Tuning a nanobody against the UPF0237 protein N3C_1854

The target is the UPF0237 protein N3C_1854, or possibly one domain of it. The binding site spans a face of its beta strands and reaches onto the helix and short tail that end the chain.

Target sequence: MRAVITVIGKDKKGIIASVSSELSNCNINILDISQTILQEYFTMIMLVDLKEMNVNFDELIARLEAKGKELEVSIKAQHEDIFNSMHEI

Starting binder, a 117-residue nanobody: QLQLVESGGGLVQAGGSMRLSCAASGFFFFIVAGWHRQAPGKQRELVAKIFILRTLLDDSVKGRFTISRDNTKNTVYLQMNSLKVEDTAVYYCAARILGLEDYPPYWGQGTQVTVSS

A model of the two together, with the target as the first chain:
């Protein structure tokens, strides 16, 4: 079971470290990352493996939203299949 | 205003190679991007798409086409090798943008690829 994590907001120190630490605390493995800075905006998309996650998905969302408020960035999580169906081209 | 602009199309002989580029105007991060094609009298079909580093290719082009992205240039590439007459079509770039997920996909105007025998 996999999920997609999206992060967007004004760039500042420690975004990757904070998000990655929170995922590690949830026992989530990061499979893939695409990240860049566009006109001072931090943008990142991650594919993650939830197989050994130690919280439920609703709690993962709540933790990431709390981290997003702390960092003043938007952090969203969606199951991979839901992400794909909502983001078809 | 966000626009997707395709380039690199044209005339090529069968067996040849061609690279299509699709660039976004402005500074926008693709969450997913890809290429559709439409041959005369046929329906538009997905050829390739890329999400992060994961790709999906239509079976008819596997082994011949490669899709890649350069996030620092807001550009997606379609490398087309071993081209066949059947690959003749208008190729359209399509993408969804991070932060604009509520919008429909953005589409380019299309670029003609013609493969002569």
């Amino acid at each position: 079971m996999r999920a997609v994590i999206t992060v967007i907001g004004k760039d500042k120190k420690g975004i990757i470290a904070s998000v990655s630490s929170e995922l590690s605390n949830c026992n989530i493995n990061i499979l893939d990352i695409s990240q860049t800075i566009l006109q001072e905006y931090f943008t990142m998309i991650m594919l993650v493996d939830l197989k050994e996650m130690n919280v439920n998905f609703d709690e993962l969302i709540a933790r990431l939203e709390a981290k997003g408020k702390e960092l003043e960035v938007s952090i969203k999580a969606q199951h991979e299949d839901i992400f794909n169906s909502m983001h078809e081209i | 205003q966000l626009q997707l602009v395709e380039s690199g199309g044209g005339l090529v002989q069968a067996g040849g190679s061609m690279r299509l580029s699709c660039a976004a105007s402005g500074f926008f991060f693709f969450i997913v991007a890809g290429w559709h094609r439409q041959a005369p009298g046929k329906q538009r079909e997905l050829v390739a798409k890329i999400f992060i580093l994961r790709t999906l290719l239509d079976d008819s082009v596997k082994g011949r086409f490669t899709i890649s992205r350069d996030n620092t240039k807001n550009t997606v590439y379609l490398q087309m090798n071993s081209l066949k007459v059947e690959d003749t079509a208008v190729y359209y770039c399509a993408a969804r943008i991070l932060g604009l997920e509520d919008y429909p996909p953005y589409w380019g105007q299309g670029t003609q690829v013609t493969v002569s025998s």

The structures and outcomes here are all computed, with a prediction rather than an assay deciding each verdict. Residues are numbered sequentially along each chain, not by an antibody scheme.

At the start, the binder's CDR1 and CDR2 loops cover a hydrophobic patch around target Val4, Ile45 and Phe83. CDR3 reaches target Thr6 and Ile8 as well as the tail, His87 to Ile89. Each candidate is made from, and compared with, the best design so far, called the parent sequence.

Q: What is the expected binding outcome of Phe28Tyr/Ile31Asp?

A: Probably diminished binding. In CDR1, Phe28 only grazes target Leu38, while Ile31 rests against target Ile45, Phe83 and His87. The candidate cannot be placed reliably on the target. Burying a carboxylate in that largely nonpolar patch is a likely cost, though the two mutations are not tested separately.

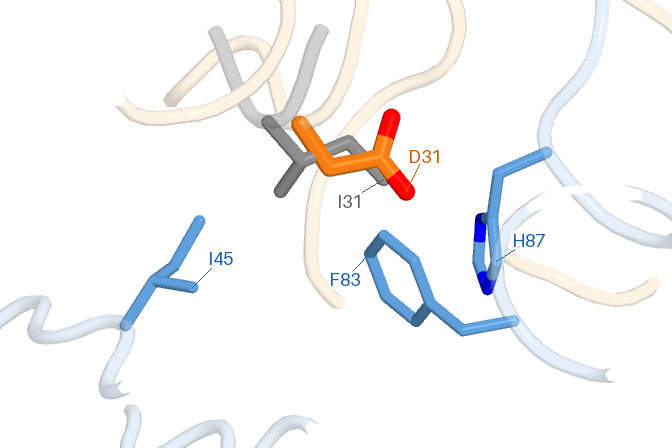
Ile31Asp beside target Ile45, Phe83 and His87, with the old side chain gray, the new one orange and target residues blue. Throughout, dashed lines are the polar contacts of just the one model drawn; the discussion ignores those that don't recur across predictions.

Q: Can Arg96Lys be regarded as beneficial for engagement of the target?

A: No, it is predicted to be inconsequential. Arg96 in CDR3 lies along target His87, Glu88 and Ile89 and hydrogen bonds to the Glu88 backbone. Lysine retains only the His87 contact, which suggests that arginine's extra interactions add little overall. The parent sequence stays.

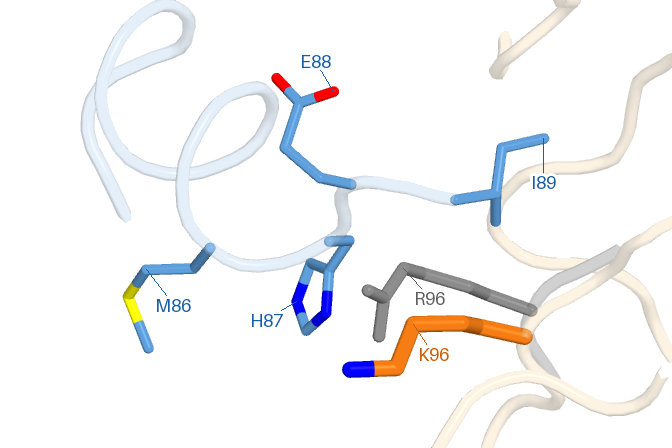
Arg96Lys with target Met86, His87, Glu88 and Ile89.

Q: Does Gly34Leu/Ala94Val weaken binding?

A: Yes, it is predicted to. Gly34 in CDR1 and Ala94 in CDR3 both sit just within reach of target Ile89. Enlarging them together may crowd that residue or disturb the nanobody's own packing, but there is no dependable model of the complex to show which.

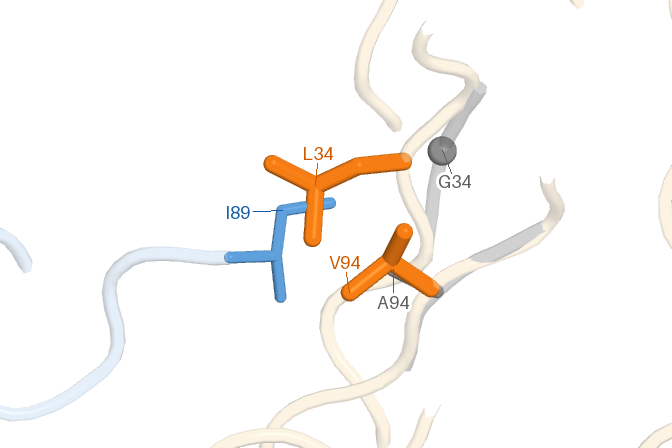
Gly34Leu/Ala94Val laid onto the parent's pose, near target Ile89.

Q: What is the expected binding outcome of Phe51Tyr/Arg96Gln?

A: Probably weaker binding. Phe51 in CDR2 meets target Val4, Ile45 and Phe83, greasy neighbors that offer a tyrosine hydroxyl no partner. Glutamine at binder position 96 may also give up arginine's hold on the target's tail. The candidate's position is uncertain, and either mutation could be responsible.

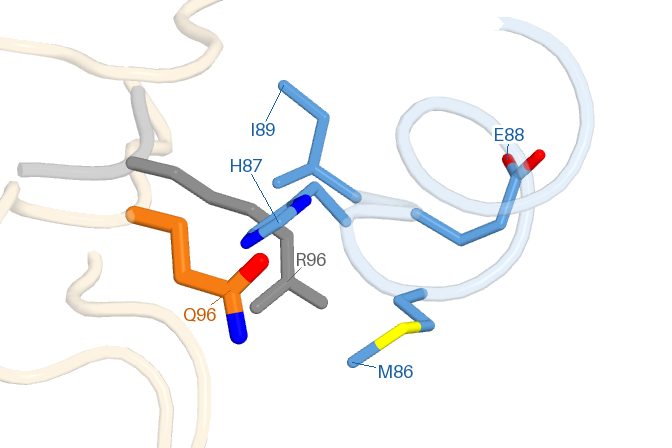
Arg96Gln with target Met86, His87, Glu88 and Ile89.

Q: Can Ile52Asn be regarded as beneficial for engaging the target?

A: No, it is predicted to be detrimental. Ile52 in CDR2 nestles between two target strands, touching Asp32, Ile33 and Ser34 on one and Ile45, Met46 and Leu47 on the other. Asparagine is similar in size but polar, and no convincing complex emerges with it. The spot appears to need hydrophobic packing.

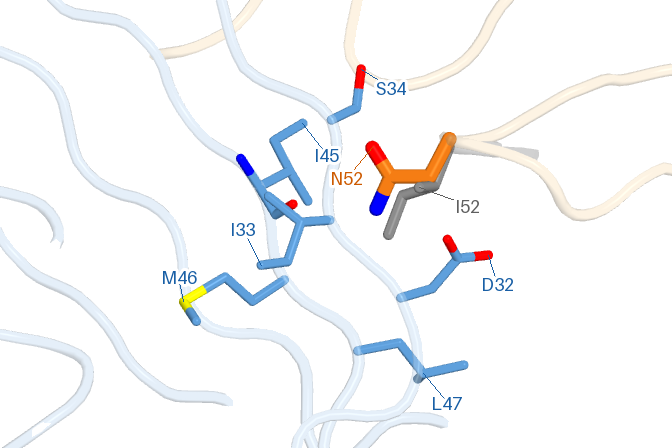
Ile52Asn laid onto the parent's pose, with target Asp32 to Ser34 and Ile45 to Leu47.

Q: Does Ile31Val weaken binding?

A: No, predicted binding looks unaffected. Valine is one carbon smaller but still reaches target Ile45, Phe83 and His87, so a modest trim that preserves the nonpolar character seems tolerable. The mutation is not carried forward.

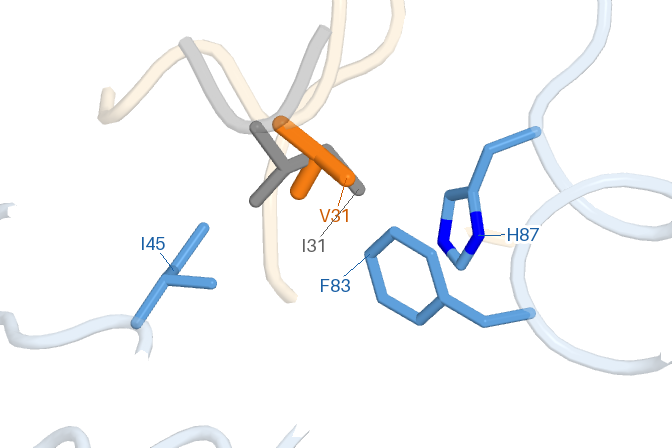
Ile31Val with target Ile45, Phe83 and His87.

Q: What is the expected binding outcome of Arg54Trp?

A: Probably diminished binding. Arg54 in CDR2 leans on target Leu47 and lies close to target Arg2. Removing a positive charge near another might seem helpful, yet the tryptophan candidate has no well-defined placement. The ring may be too bulky, or arginine may suit the nearby acidic target Asp32.

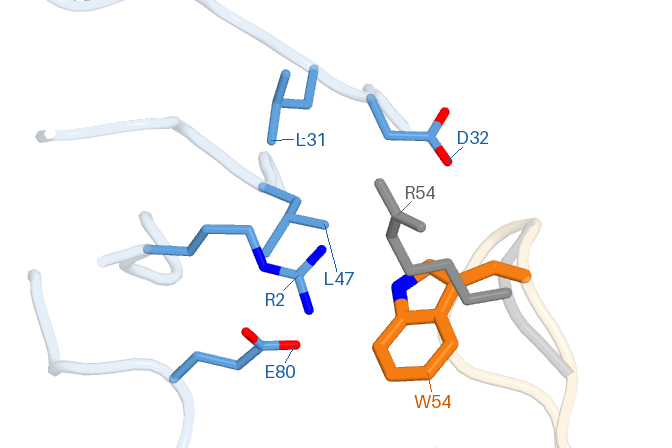
Arg54Trp laid onto the parent's pose, with target Arg2, Leu31, Asp32, Leu47 and Glu80.

Q: Can Val32Arg/Arg96Leu be regarded as beneficial for engagement of the target?

A: Yes, it is predicted to be beneficial. Val32 in CDR1 simply touches target His87 and Ile89. Arginine there keeps the Ile89 contact and hydrogen bonds to target Asn84 and the His87 backbone. Leucine at binder position 96 gives up the bond to target Glu88 and settles against target Phe83 and His87.

Elsewhere, a few packing contacts shift and binder Glu101 gains a salt bridge with target Lys76. The pair plausibly works by putting a hydrogen bond donor beside polar groups and a hydrocarbon beside rings, though neither mutation can take the credit alone. This candidate becomes the parent sequence.

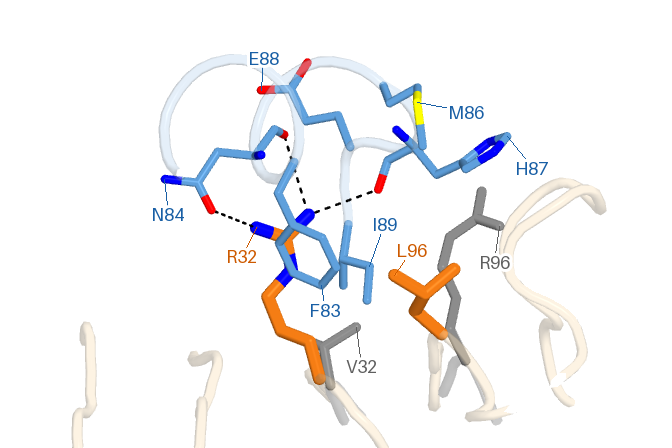
Val32Arg/Arg96Leu with target Phe83, Asn84 and Met86 to Ile89.

Q: Does Leu53Ser/Ala94Val weaken binding?

A: No, it strengthens predicted binding. Leu53 in CDR2 hardly meets target Asp32, whereas serine hydrogen bonds to it through both backbone and side chain. Binder Val94 closes the gap that alanine leaves to target Ile89. Binder Lys49 also reaches that isoleucine, and binder Arg32 meets target Phe83.

Both mutations are kept. Since valine is accommodated here, the earlier Gly34Leu/Ala94Val setback may stem from the leucine or from the combination.

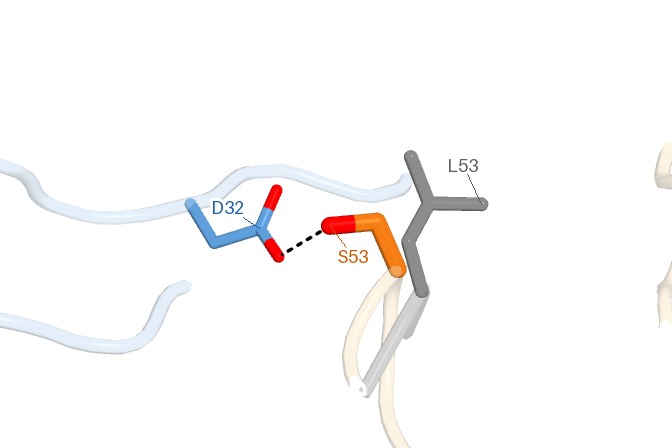
Leu53Ser with target Asp32.

Q: What is the expected binding outcome of Ile31Tyr/Ile52Ser?

A: Probably greatly diminished binding. Both binder isoleucines press on target Ile45, and without them the complex cannot be modelled with confidence. Serine likely leaves the space between the strands underfilled and too polar, echoing Ile52Asn. Tyrosine's bulk and hydroxyl may add to the damage.

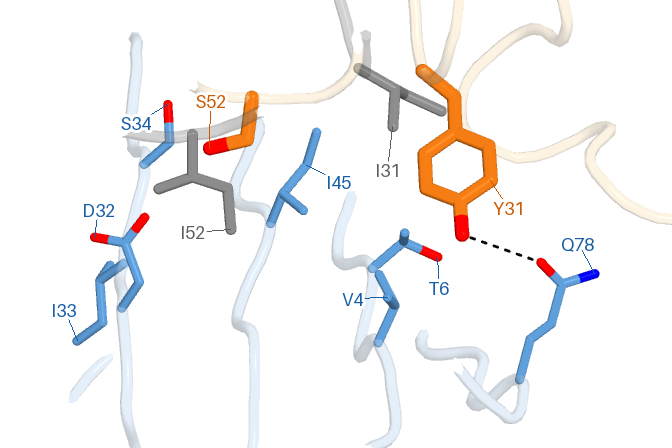
Ile31Tyr/Ile52Ser with target Val4, Thr6, Asp32 to Ser34, Ile45 and Gln78.

Q: Can Tyr103Phe be regarded as beneficial for engaging the target?

A: No, it is expected to make little difference. Tyr103 in CDR3 has no consistent target contact in this parent, and phenylalanine only brushes target His87. The hydroxyl seems to matter little at this stage, and tyrosine stays.

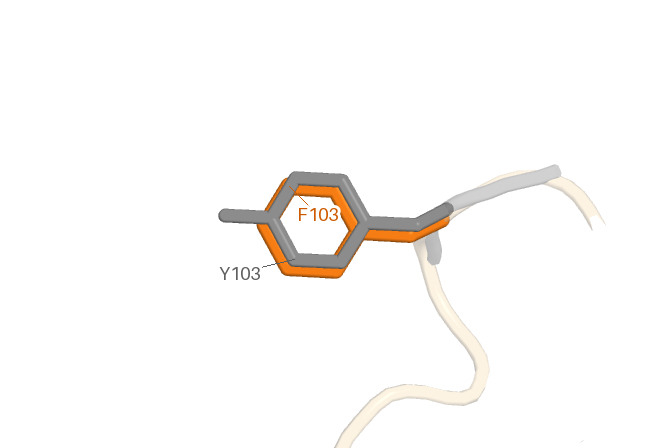
Tyr103Phe, with no target residue close enough to be drawn.

Q: Does Ile31Phe/Glu101Gln weaken binding?

A: No, computed binding looks about the same. Binder Phe31 keeps target Ile45 and Phe83 and extends to Val4 and Thr6. In CDR3, Gln101 trades a backbone hydrogen bond with target His87 for a bond to target Thr6 and contact with Phe83.

Other contacts come and go, with binder Phe29 leaving target Ile45 as binder Leu98 reaches it. The gains and losses apparently cancel, and the parent sequence is retained.

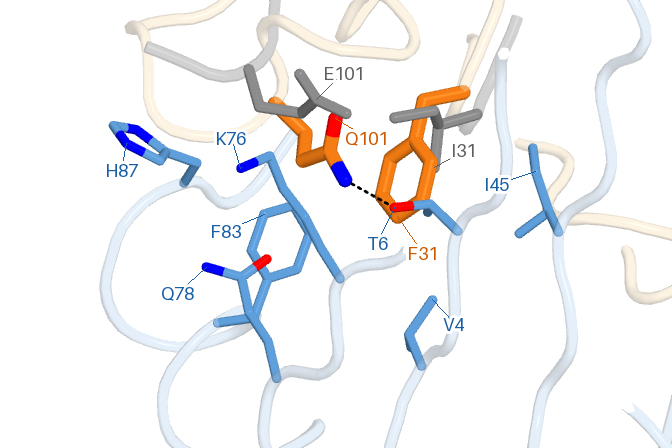
Ile31Phe/Glu101Gln with target Val4, Thr6, Ile45, Lys76, Gln78, Phe83 and His87.

Q: What is the expected binding outcome of Ile31Trp/Ser53His?

A: Probably much weaker binding. Binder Trp31 keeps target Ile45 and Phe83 and adds Val4. Binder His53 still hydrogen bonds to target Asp32 but lacks serine's backbone bond, while binder Arg32 and Lys49 lose touch with target Ile89. Two larger side chains may strain the fit, but the contacts do not fully explain so large a drop.

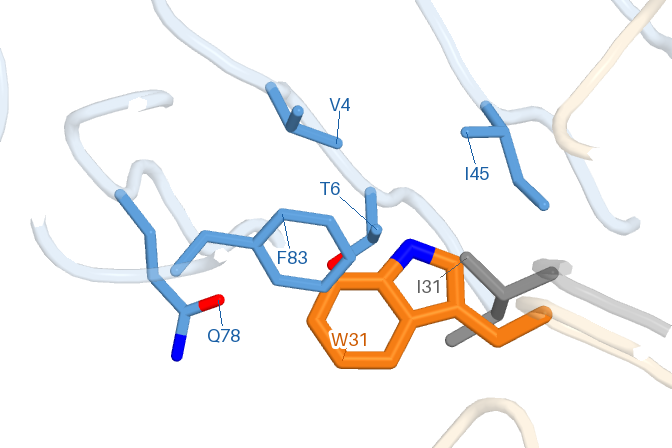
Ile31Trp with target Val4, Thr6, Ile45, Gln78 and Phe83.

Q: Can Pro105Ser be regarded as beneficial for engagement of the target?

A: Yes, the prediction favors it. Pro105 in CDR3 rests on target Ile89, which serine scarcely reaches, so the benefit seems to lie elsewhere. Binder Leu100 now sits against target Ile8 and Tyr41, and binder Glu101 switches its backbone hydrogen bond from target His87 to Lys76.

Removing proline's rigid ring may let the loop settle onto the strands, outweighing the packing lost at binder Arg32 and Lys49. Ser105 joins the parent sequence.

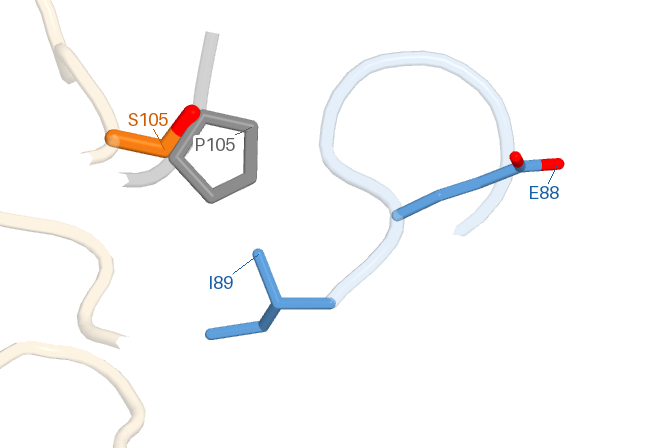
Pro105Ser with target Glu88 and Ile89.

Q: Does Phe28Ile weaken binding?

A: No, modelled binding looks unaffected. Like phenylalanine, isoleucine at this CDR1 position only skims target Leu38. Exchanging one bulky hydrophobic group for another seems to change little, and the mutation is not kept.

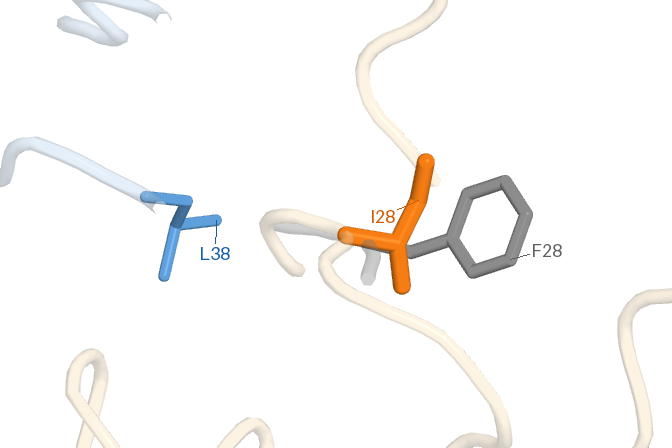
Phe28Ile with target Leu38.

Q: What is the expected binding outcome of Phe28Gly?

A: Probably improved binding. Contact with target Leu38 remains marginal, so nothing local explains the gain. Farther away, binder Arg32 adds a hydrogen bond to the backbone of target Ile89 and binder Ser105 closes on the same residue, while binder Leu98 leaves target Thr43.

Glycine allows backbone shapes that phenylalanine and isoleucine disfavor, which may help CDR1 seat itself. This candidate becomes the parent sequence.

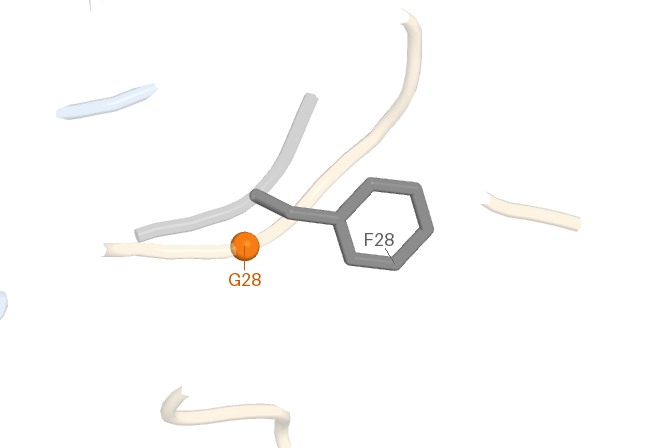
Phe28Gly, with no target residue near enough to be drawn.

Q: Can Phe51Leu/Ile52Lys be regarded as beneficial for engaging the target?

A: No, it is predicted to be strongly detrimental. Binder Leu51 loses phenylalanine's contact with target Val4. Binder Lys52 forms a salt bridge with target Asp32 but abandons the rest of isoleucine's site, including target Ile45, Met46 and Leu47. Binder Arg32 also loses its bonds to the backbone of the target's tail. A new charge pair appears to be poor payment for the lost hydrophobic packing.

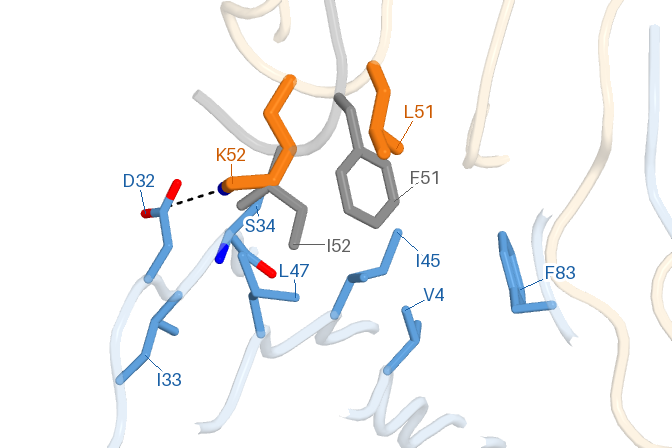
Phe51Leu/Ile52Lys with target Val4, Asp32 to Ser34, Ile45, Leu47 and Phe83.

Q: Does Arg54Lys/Ser105His weaken binding?

A: Yes, it is expected to. In this parent, binder Arg54 makes a salt bridge with target Asp32 and lies against target Leu47, and the shorter lysine hardly reaches either. Binder His105 stays on target Ile89 and gains a hydrogen bond to the Glu88 backbone, but binder Arg32 loses its bond to the Ile89 backbone. The missing salt bridge is a plausible cause, though histidine may contribute. Neither mutation is kept.

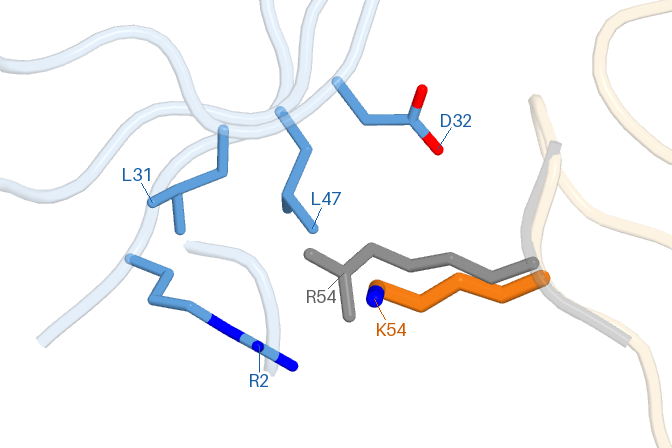
Arg54Lys with target Arg2, Leu31, Asp32 and Leu47.

The best design overall carries Phe28Gly/Val32Arg/Leu53Ser/Ala94Val/Arg96Leu/Pro105Ser. It is predicted to bind far better than the starting nanobody, and its interface is modelled with confidence.

Final sequence: QLQLVESGGGLVQAGGSMRLSCAASGFGFFIRAGWHRQAPGKQRELVAKIFISRTLLDDSVKGRFTISRDNTKNTVYLQMNSLKVEDTAVYYCVALILGLEDYPSYWGQGTQVTVSS

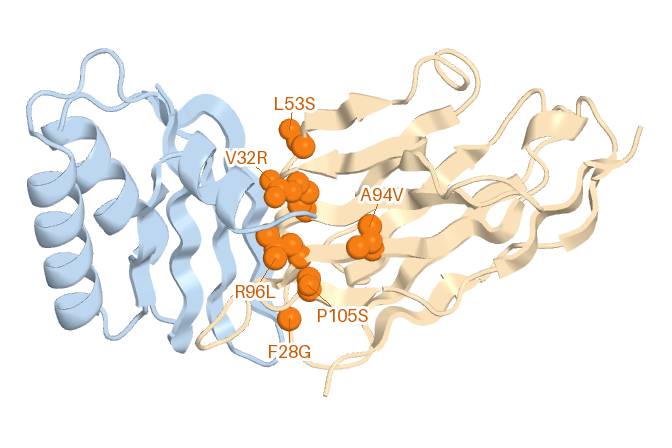
The whole final complex, with the target pale blue, the binder pale orange and the side chains that differ from the start as orange spheres.

Against this target, the predictions favor a hydrophobic center over the strands. Binder Phe29, Ile31 and Ile52 gather around target Ile45, binder Phe51 covers target Val4, and binder Phe27, Leu98 and Leu100 surround target Ile8. Position 52 does best with isoleucine among the residues tried. Position 31 tolerates valine and, in a paired mutation, phenylalanine.

Around that center, they favor well-matched polar partners. Target Asp32 is served by a small hydrogen bonding serine at binder position 53 and a long, positive arginine at 54. For the target's helix and tail, the preferred arrangement is binder Arg32 bonding to Asn84 and the backbone, with nonpolar binder Leu96 and Val94 against target Phe83 and Ile89 respectively. Glycine at binder position 28 and serine at 105 are also favored, possibly because they let the loops adjust.

The predictions argue against polar or charged residues at binder position 52 and against replacing Arg54. With less certainty, because these mutations come in pairs, they also discourage aspartate, tyrosine or tryptophan at 31, leucine at 34, histidine at 53 and substitutions of Phe51.